# Editing a minibinder against a DUF3806 protein

The target was a DUF3806 domain-containing protein from Chloroflexota.

Target sequence: MDESFEILGPDQVRYLEETAEKAREALSRFADCDVAYGSGAVELLDEWIERHLERSPDPSAELRLTWTSLLGEVIRRRFGGRWILQRARDDRTLAVQCESDGGYPRTIDLSGQLSRRIADGMSASLAYFYAATGIELMGN

Starting binder: DELEEIRKEYNEAAKEYKEFAREFIKEVEEVIDDKEITNRKEKRKKLLEIFDKNQERLEEFFKAFTSTDFKDYRKLRRERKLR

A model of the two together, with the target as the first chain:
């Protein structure tokens, strides 16, 4: 895999943060409660995605971005990171770059994980991804 | 019929997994957020112990969700929406 990346500019970051906030508000309506940026949001996002796929198996690009932005903003806030674009075979995918305690920065691939969640279902759950990310970042 | 039975099995497995995942995350976050653990290597050791403790059950869930029956169910669910 080609590991090059671009740091997003301020306007792009603002757009992603606004998209994540809209996603959090939509998730709050889905859950019928105020959902904060945290692990609870990730668990509920898993439910939102599953419920959506039951009705509509091919989510729009806009909806994929909505889900990706929310997941990434939770991870960015939780573990301390910044938004980046990864470049893989002419594709640009969203990721969060997080610091690890004793090593080089770690890239958390959001677009790829979202695609696996949609394609593979619960075996690629976001809840597990979040927990595994925490373990990996704290233990490297 | 067979499809409806597999759908019920999938939904039940998904519910069980969600309850498991919530507890797994809770265990992980309790260690991450424990202010009395100031040594990051000790924190990592505790986190890996949580993973090791749950590894067999995680593998069982992942095997179930990658089974032929559940893959076929997801595929058929997708095809029905296209009709």
């Amino acid at each position: 895999m080609d590991e090059s990346f671009e740091i997003l500019g301020p306007d792009q970051v603002r757009y992603l943060e606004e998209t994540a906030e809209k996603a959090r508000e939509a998730l709050s309506r889905f859950a019928d409660c105020d959902v904060a940026y945290g692990s609870g949001a990730v668990e509920l996002l898993d439910e939102w995605i599953e419920r959506h796929l039951e009705r509509s198996p091919d989510p729009s690009a806009e909806l994929r971005l909505t889900w990706t932005s929310l997941l990434g903003e939770v991870i960015r806030r939780r573990f301390g990171g910044r938004w980046i674009l990864q470049r893989a075979r002419d594709d640009r995918t969203l990721a969060v770059q997080c610091e690890s305690d004793g090593g080089y920065p770690r890239t958390i691939d959001l677009s790829g994980q979202l695609s696996r969640r949609i394609a593979d279902g619960m075996s690629a759950s976001l809840a597990y991804f979040y927990a595994a990310t925490g373990i990996e970042l704290m233990g490297n | 019929d067979e499809l409806e039975e597999i759908r019920k099995e999938y939904n039940e497995a998904a519910k069980e997994y969600k309850e498991f995942a919530r507890e797994f995350i809770k265990e992980v976050e309790e260690v991450i957020d424990d202010k009395e653990i100031t040594n990051r290597k000790e924190k990592r050791k505790k986190l890996l112990e949580i993973f090791d403790k749950n590894q067999e059950r995680l593998e069982e869930f992942f095997k179930a969700f990658t089974s032929t029956d559940f893959k076929d169910y997801r595929k058929l669910r997708r095809e029905r929406k296209l009709r």

All structures and effects on binding here were computed predictions, and none was measured.

## The contacts around target Tyr130 and Glu50

The first candidate was Glu29→Asp/Phe51→Val. Binder Glu29 had hydrogen-bonded to target Ser39 and Tyr130 and formed a salt bridge with target Arg78, while Phe51 lay against target Tyr128. Relative to the parent, here the starting binder, it was predicted to bind worse. Asp29 kept the same partners, but Val51 only grazed target Ile135, and nearby packing shifted. Either shortened side chain could have been responsible.

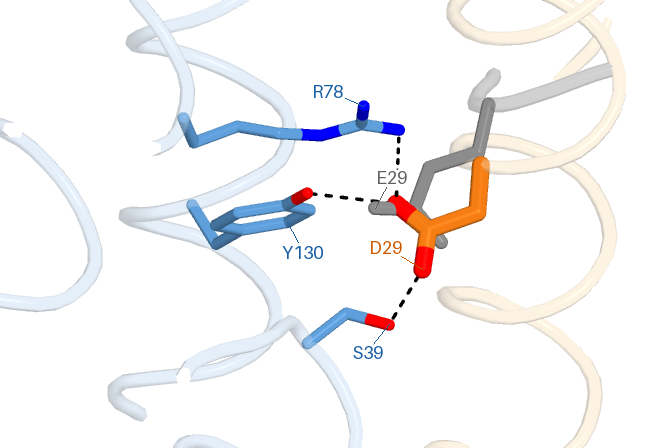
Glu29→Asp, with the old side chain gray, the new one orange, and target Ser39, Arg78 and Tyr130 blue. Here and below, any dashes link polar atoms that lie close in one sampled model; the description keeps to bonds found in a majority of the models.

Next came Tyr10→Phe/Phe24→Tyr/Arg77→Gly. Binder Tyr10 and Arg77 had held target Glu50 by a hydrogen bond and a salt bridge, respectively, and Phe24 had covered target Tyr128 and Ala131. In the model, the edits appeared about neutral and were not kept. Both rings retained their packing, Phe10 also reached target Met122, and Gly77 made no lasting contact. Binder Arg74 took over the salt bridge, perhaps compensating.

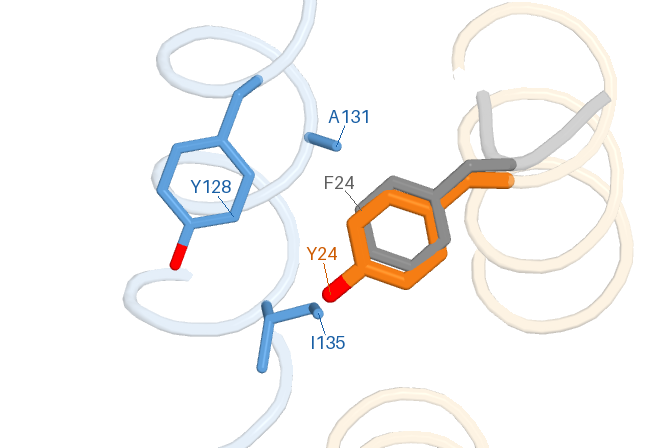
Phe24→Tyr beside target Tyr128, Ala131 and Ile135.

Tyr10→Lys/Arg40→Val/Arg44→Asn replaced the ring on target Glu50 and the arginines on target Asp101 and Gly139. The binder was now predicted to engage far less readily. It could not be placed reliably, so no new contacts could be read. Stripping long side chains from separate patches may have left too little to anchor it.

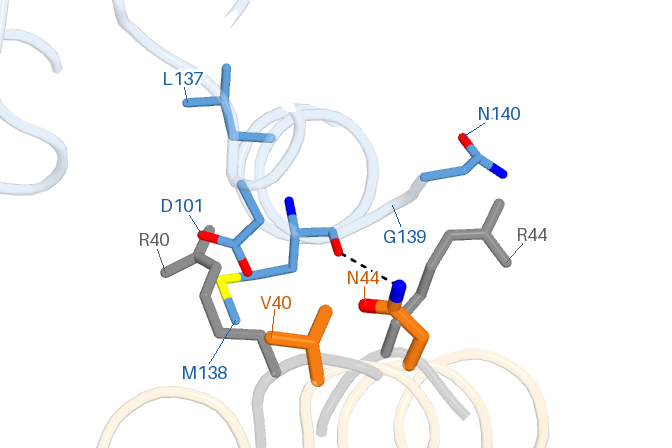
Arg40→Val/Arg44→Asn near target Asp101, Met138, Gly139 and Asn140.

Tyr10→Asn/Tyr17→Val changed the same partner of target Glu50, along with a tyrosine that rested on target Met122 and hydrogen-bonded to target Ser125. In this binder, the pair sharply reduced predicted binding. No dependable arrangement emerged, possibly because two small side chains could not cover the surface that the rings had.

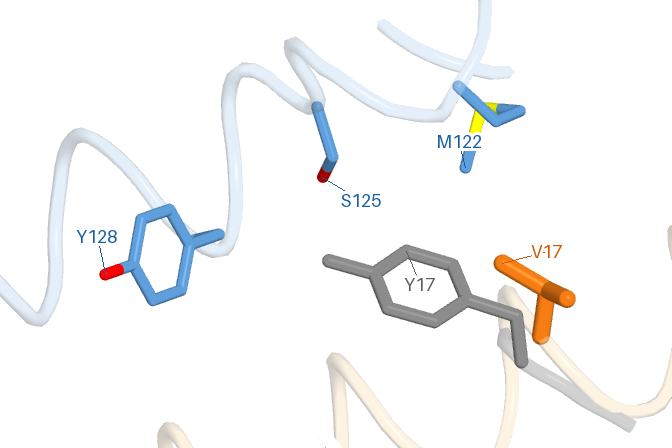
Tyr17→Val with target Met122, Ser125 and Tyr128.

Glu29→Arg/Phe65→His/Arg74→His altered the acid facing target Arg78, the ring on target Met122 and Ser123, and an arginine skimming the target's Asp120 region. Under these edits, the modelled interaction was strongly disfavoured, and its geometry was uncertain. Repulsion between binder Arg29 and target Arg78 was a plausible cause, though it was not tested alone.

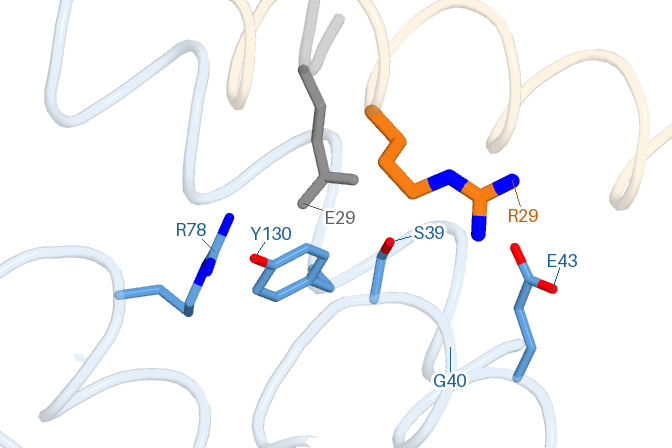
Glu29→Arg among target Ser39, Glu43, Arg78 and Tyr130.

## Along the target helix bearing Ile135

In Leu48→Met/Asp69→His/Arg83→Gln, binder Leu48 had just brushed target Ile135, and the other two had no consistent partner. The computed consequence for complex formation was a gain, and this candidate became the parent. The new residues made no closer contact, but binder Phe51 moved from target Tyr128 to Ile135, and binder Phe62 also left that tyrosine. The contacts did not clearly explain the improvement.

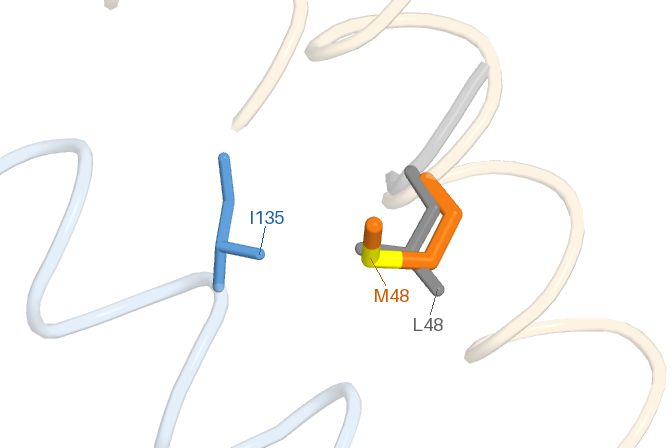
Leu48→Met next to target Ile135.

Tyr10→Met/Phe24→Leu/Glu29→Gln exchanged the rings on target Glu50 and Tyr128 and the acid paired with target Arg78. Compared with the new parent, it was expected to bind far worse, and no trustworthy placement was found. Glutamine could have offered hydrogen bonds but no salt bridge, and losing aromatic surface may have added to the cost.

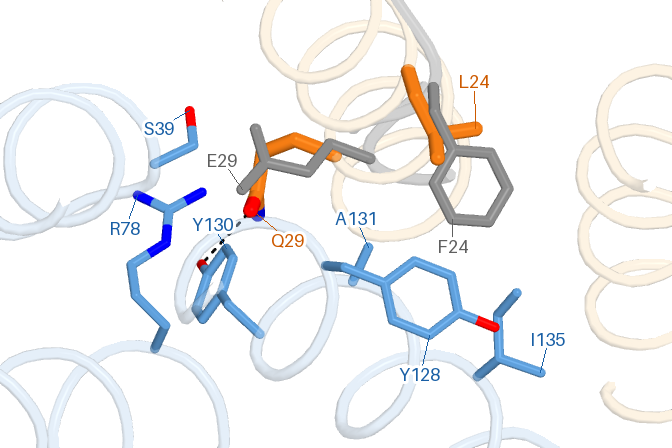
Glu29→Gln/Phe24→Leu with target Ser39, Arg78, Tyr128, Tyr130 and Ala131.

Before Ile32→Val/Arg74→Tyr/Arg80→Leu, binder Ile32 sat on target Gly134 and Met138, Arg74 by now hydrogen-bonded to the backbone of target Asp120, and Arg80 had no regular contact. The edits appeared to compromise modelled binding severely. Val32 reached only target Met138, Tyr74 lay on target Asp120 and Gly121 without the hydrogen bond, and Leu80 stayed clear. Thinner packing and the loss of a positive charge near an acid could both have mattered.

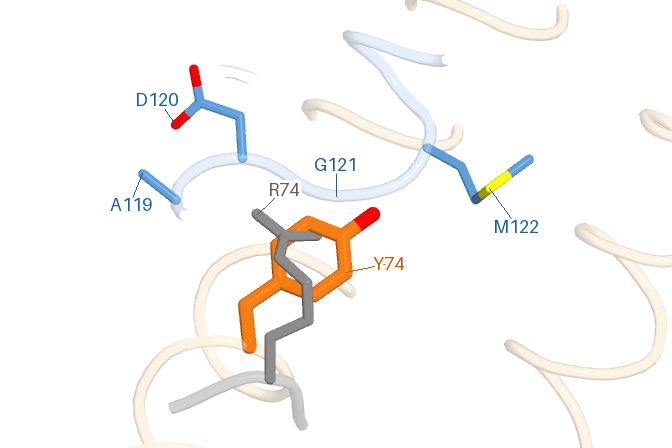
Arg74→Tyr beside target Ala119, Asp120, Gly121 and Met122.

Tyr10→Ile/Tyr17→His/Arg40→Trp replaced the tyrosines on target Glu50 and Ser125, plus an arginine that in this parent hydrogen-bonded to the backbone of target Asp101. The binder was predicted to associate much less readily, with no clear docking position. Poorer coverage at the tyrosine sites, or a bulky neutral ring at an acidic loop, might have been to blame.

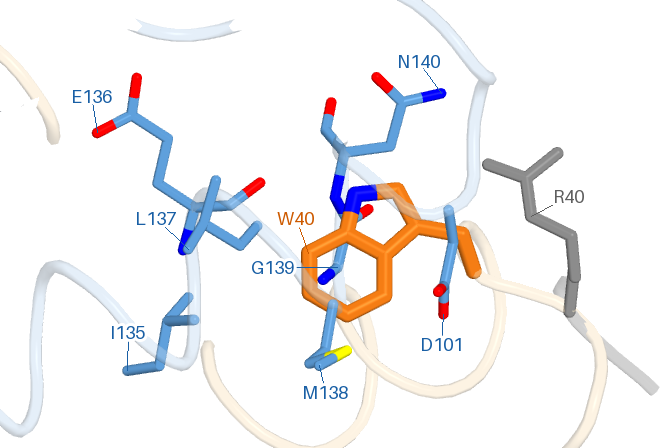
Arg40→Trp, overlaid on the parent's pose, near target Asp101, Met138, Gly139 and Asn140.

Ile25→His/Leu58→Val/Arg78→Thr involved all three binder helices. Ile25 had nestled against target Glu43, Ala127 and Tyr130, Leu58 against target Tyr128, and the binder's own Arg78 against target Pro57. Together the edits greatly reduced computed binding and left the complex ill defined. A polar imidazole may have suited the isoleucine's largely nonpolar seat poorly, although the other edits also removed packing surface.

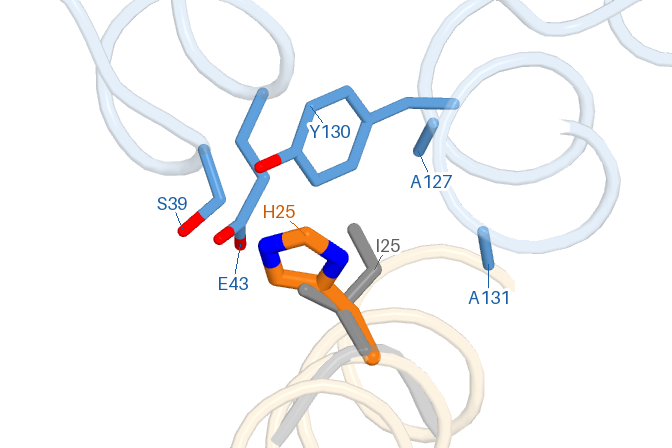
Ile25→His, superimposed on the parent's pose, with target Glu43, Ala127 and Tyr130.

With Ala21→Thr/Leu47→Ile, the original alanine had lightly touched target Ala127, and the leucine had spanned target Ile135 and Met138. The predicted interaction was heavily disfavoured. Thr21 remained marginal and Ile47 lost target Met138. Binder Met48 and Phe51 gained packing, while binder Ile25, Val28 and Ile32 each lost some. Both new side chains branched close to the backbone, which may have changed how the helices settled onto the target.

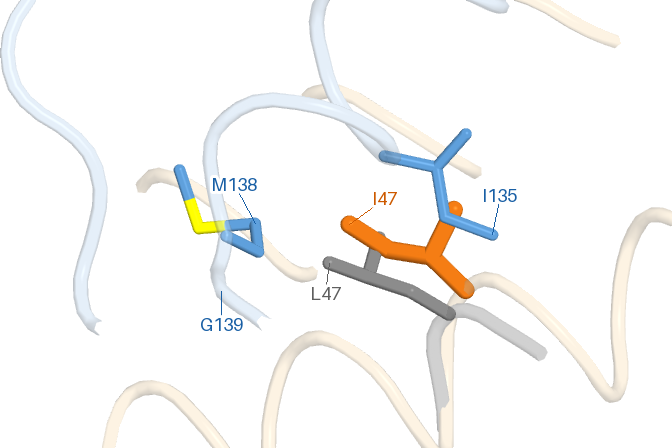
Leu47→Ile against target Ile135, Met138 and Gly139.

## Target Glu43 and the Met122 loop

Arg22→Ser/Ile25→Val/Thr66→Ile changed the salt-bridge partner of target Glu43, the isoleucine beside it, and a threonine at the fringe of target Ser123. The modelled result for complex formation was a loss. Ser22 hydrogen-bonded to target Glu43, Val25 no longer reached that residue, and Ile66 stayed peripheral. A looser hold on the acid was one likely reason, and binder Arg74 also lost its bond to target Asp120.

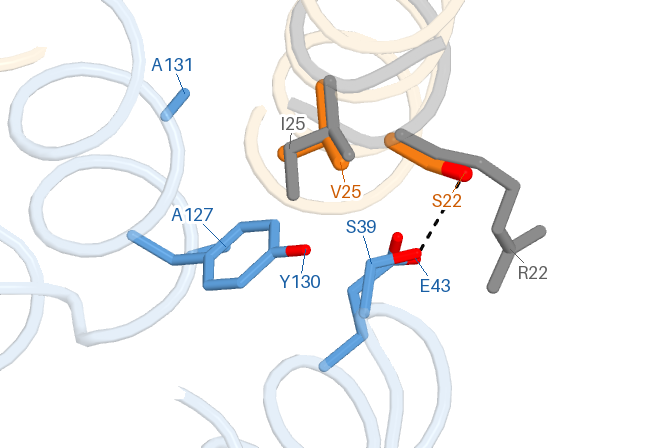
Ile25→Val/Arg22→Ser around target Glu43, Ala127 and Tyr130.

Lys18→Met/Ile25→Val/Phe65→Leu combined the same isoleucine edit with changes to a lysine paired with target Glu47 and the ring on target Met122 and Ser123. Against the parent, it was predicted to bind worse. Met18 touched target Glu47 and Met122 without a salt bridge, Leu65 kept the ring's partners, and binder Tyr17 lost its bond to target Ser125. Val25 again fell short of target Glu43, suggesting, without proving, that isoleucine's extra carbon was useful.

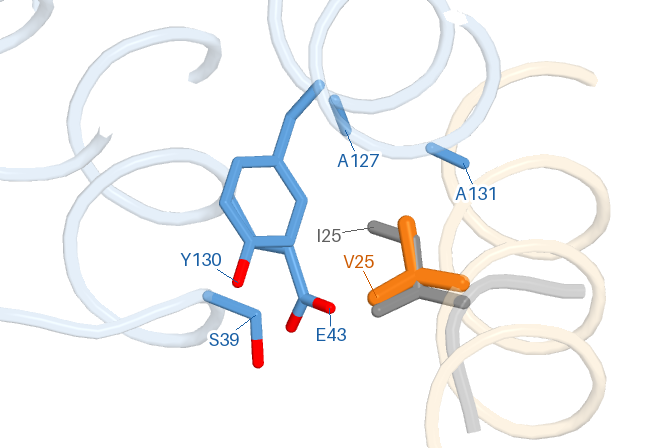
Ile25→Val with target Glu43, Ala127, Tyr130 and Ala131.

Tyr10→Phe/Tyr17→Phe/Phe65→Met removed the hydroxyls bonded to target Glu50 and Ser125 and swapped the ring on target Met122 and Ser123. In the prediction, this appeared to damage binding badly. Phe17 still packed, but Phe10 and Met65 hardly met the target, and binder Arg74 lost its backbone hydrogen bond. Since Tyr10→Phe had been tolerated in another combination, suspicion fell more on the other edits or on their joint effect.

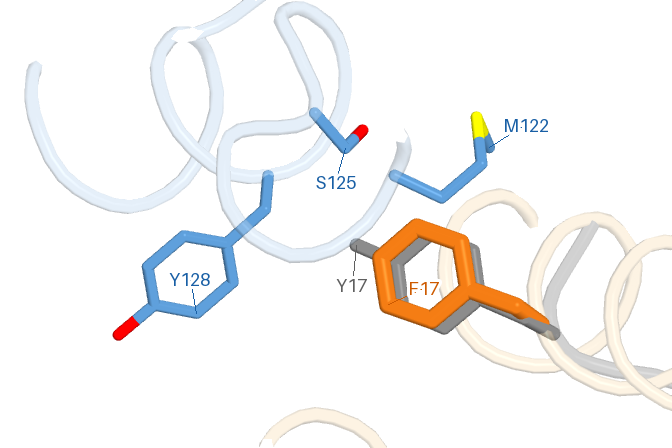
Tyr17→Phe beside target Met122, Ser125 and Tyr128.

## The target's Asp101 loop and the Tyr128 to Met138 face

Arg40→Lys/Phe51→Arg replaced the arginine bonded to target Asp101 and the ring on target Ile135. The binder was expected to bind about as before, and the parent stayed. Both new side chains made only glancing contact with those partners. Apparently neither original contact was essential here, though retaining a positive charge near the acid may have helped.

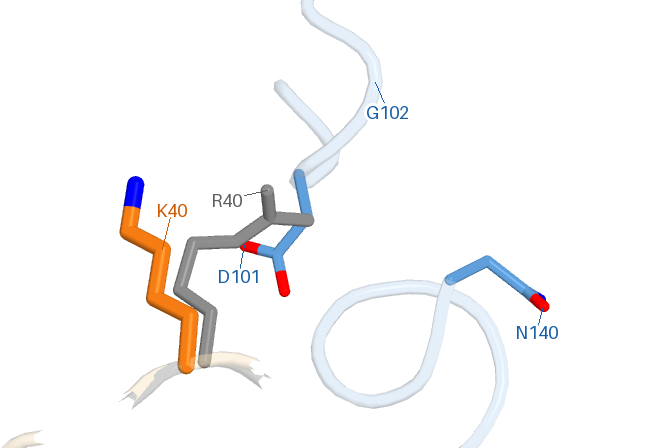
Arg40→Lys near target Asp101, Gly102 and Asn140.

In Phe24→Tyr/Lys43→Gln/Thr66→Tyr, the old ring had covered target Tyr128 and Ala131, while the lysine and threonine had grazed target Met138 and Ser123. The combination cut predicted binding steeply. Tyr24 added target Ile135, Gln43 stayed marginal, and Tyr66 hydrogen-bonded to target Asp120 as binder Arg74 lost its own bond there. With Phe24→Tyr tolerated earlier, that exchange or the missing lysine charge seemed the likelier cause.

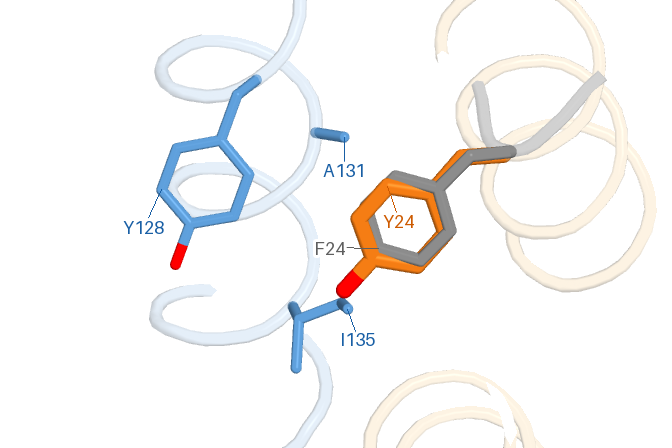
Phe24→Tyr with target Tyr128, Ala131 and Ile135.

Lys43→Arg/Ile50→Val changed the same lysine near target Met138 and an isoleucine with no persistent target contact. Under this pair, the modelled interaction was favoured, and the candidate became the parent. Arg43 formed a salt bridge with target Asp101 and lay along target Met138, while binder Arg40 picked up target Gly102. Arginine's longer reach and broad charged group probably helped, although an indirect effect of Val50, still off the interface, could not be excluded.

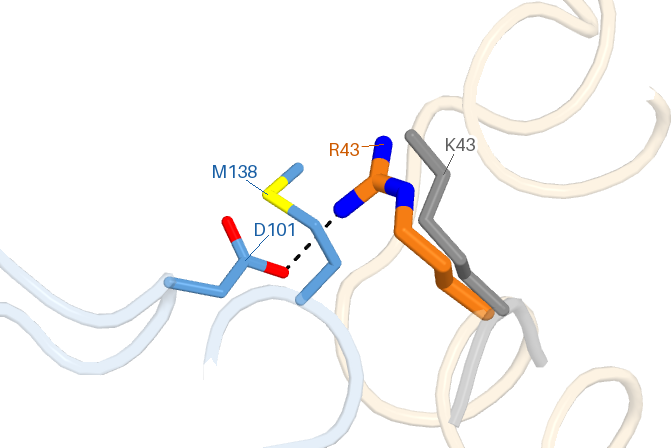
Lys43→Arg with target Asp101 and Met138.

Glu29→Phe/Arg44→Lys replaced the acid linking target Ser39, Arg78 and Tyr130, and an arginine that rested on target Gly139 and now hydrogen-bonded to target Asn140. The predicted effect on complex formation was a large loss. Phe29 packed against target Arg78, Phe79 and Tyr130, Lys44 kept only target Gly139, and binder Ile25 slipped off target Tyr130. The added packing presumably could not repay the lost polar bonds.

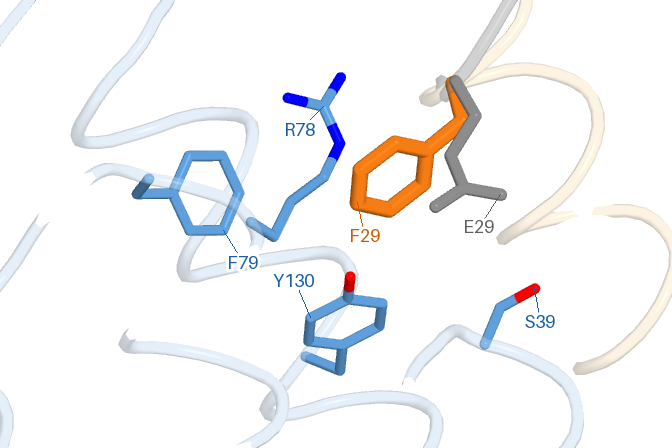
Glu29→Phe among target Ser39, Arg78, Phe79 and Tyr130.

## The whole interface

The best design by prediction carried Lys43→Arg/Leu48→Met/Ile50→Val/Asp69→His/Arg83→Gln.

Final binder: DELEEIRKEYNEAAKEYKEFAREFIKEVEEVIDDKEITNRKERRKKLMEVFDKNQERLEEFFKAFTSTHFKDYRKLRRERKLQ

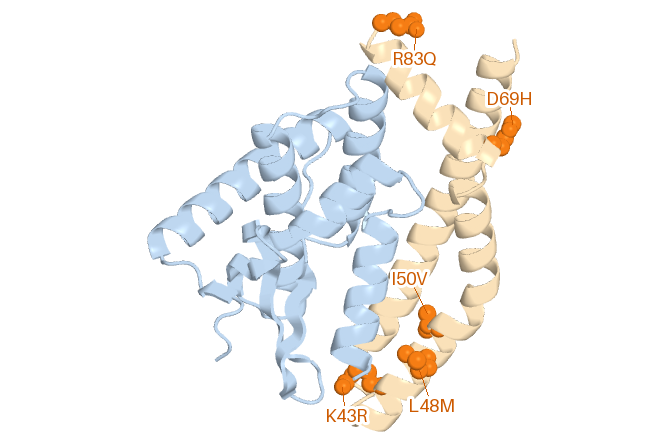
The final complex, with the target pale blue, the binder pale orange, and side chains that differ from the start as orange spheres.

The predictions favoured a closely fitted nonpolar centre, with binder Phe24, Ile25, Val28, Ile32, Leu47 and Leu58 along the target helix from Ala127 to Met138. Beside it, they favoured aromatic rings at binder positions 10, 17 and 65, facing target Glu50 and the Met122 loop.

Around the rim, they favoured complementary charges: binder Glu29 at target Arg78, Lys18 at target Glu47, Arg22 at target Glu43, Arg43 at target Asp101, and Arg74 near target Asp120. Binder Arg44 held target Gly139 and Asn140. In particular combinations, the binder tolerated Phe10, Tyr24, Lys40, Arg51 and Gly77.

The changes to avoid, by these predictions, were replacing binder Glu29, removing the aromatic rings, and trimming or rebranching the central side chains, even by edits as mild as Ile25→Val or Leu47→Ile. Every candidate combined edits, so each preference at a single position remained an inference.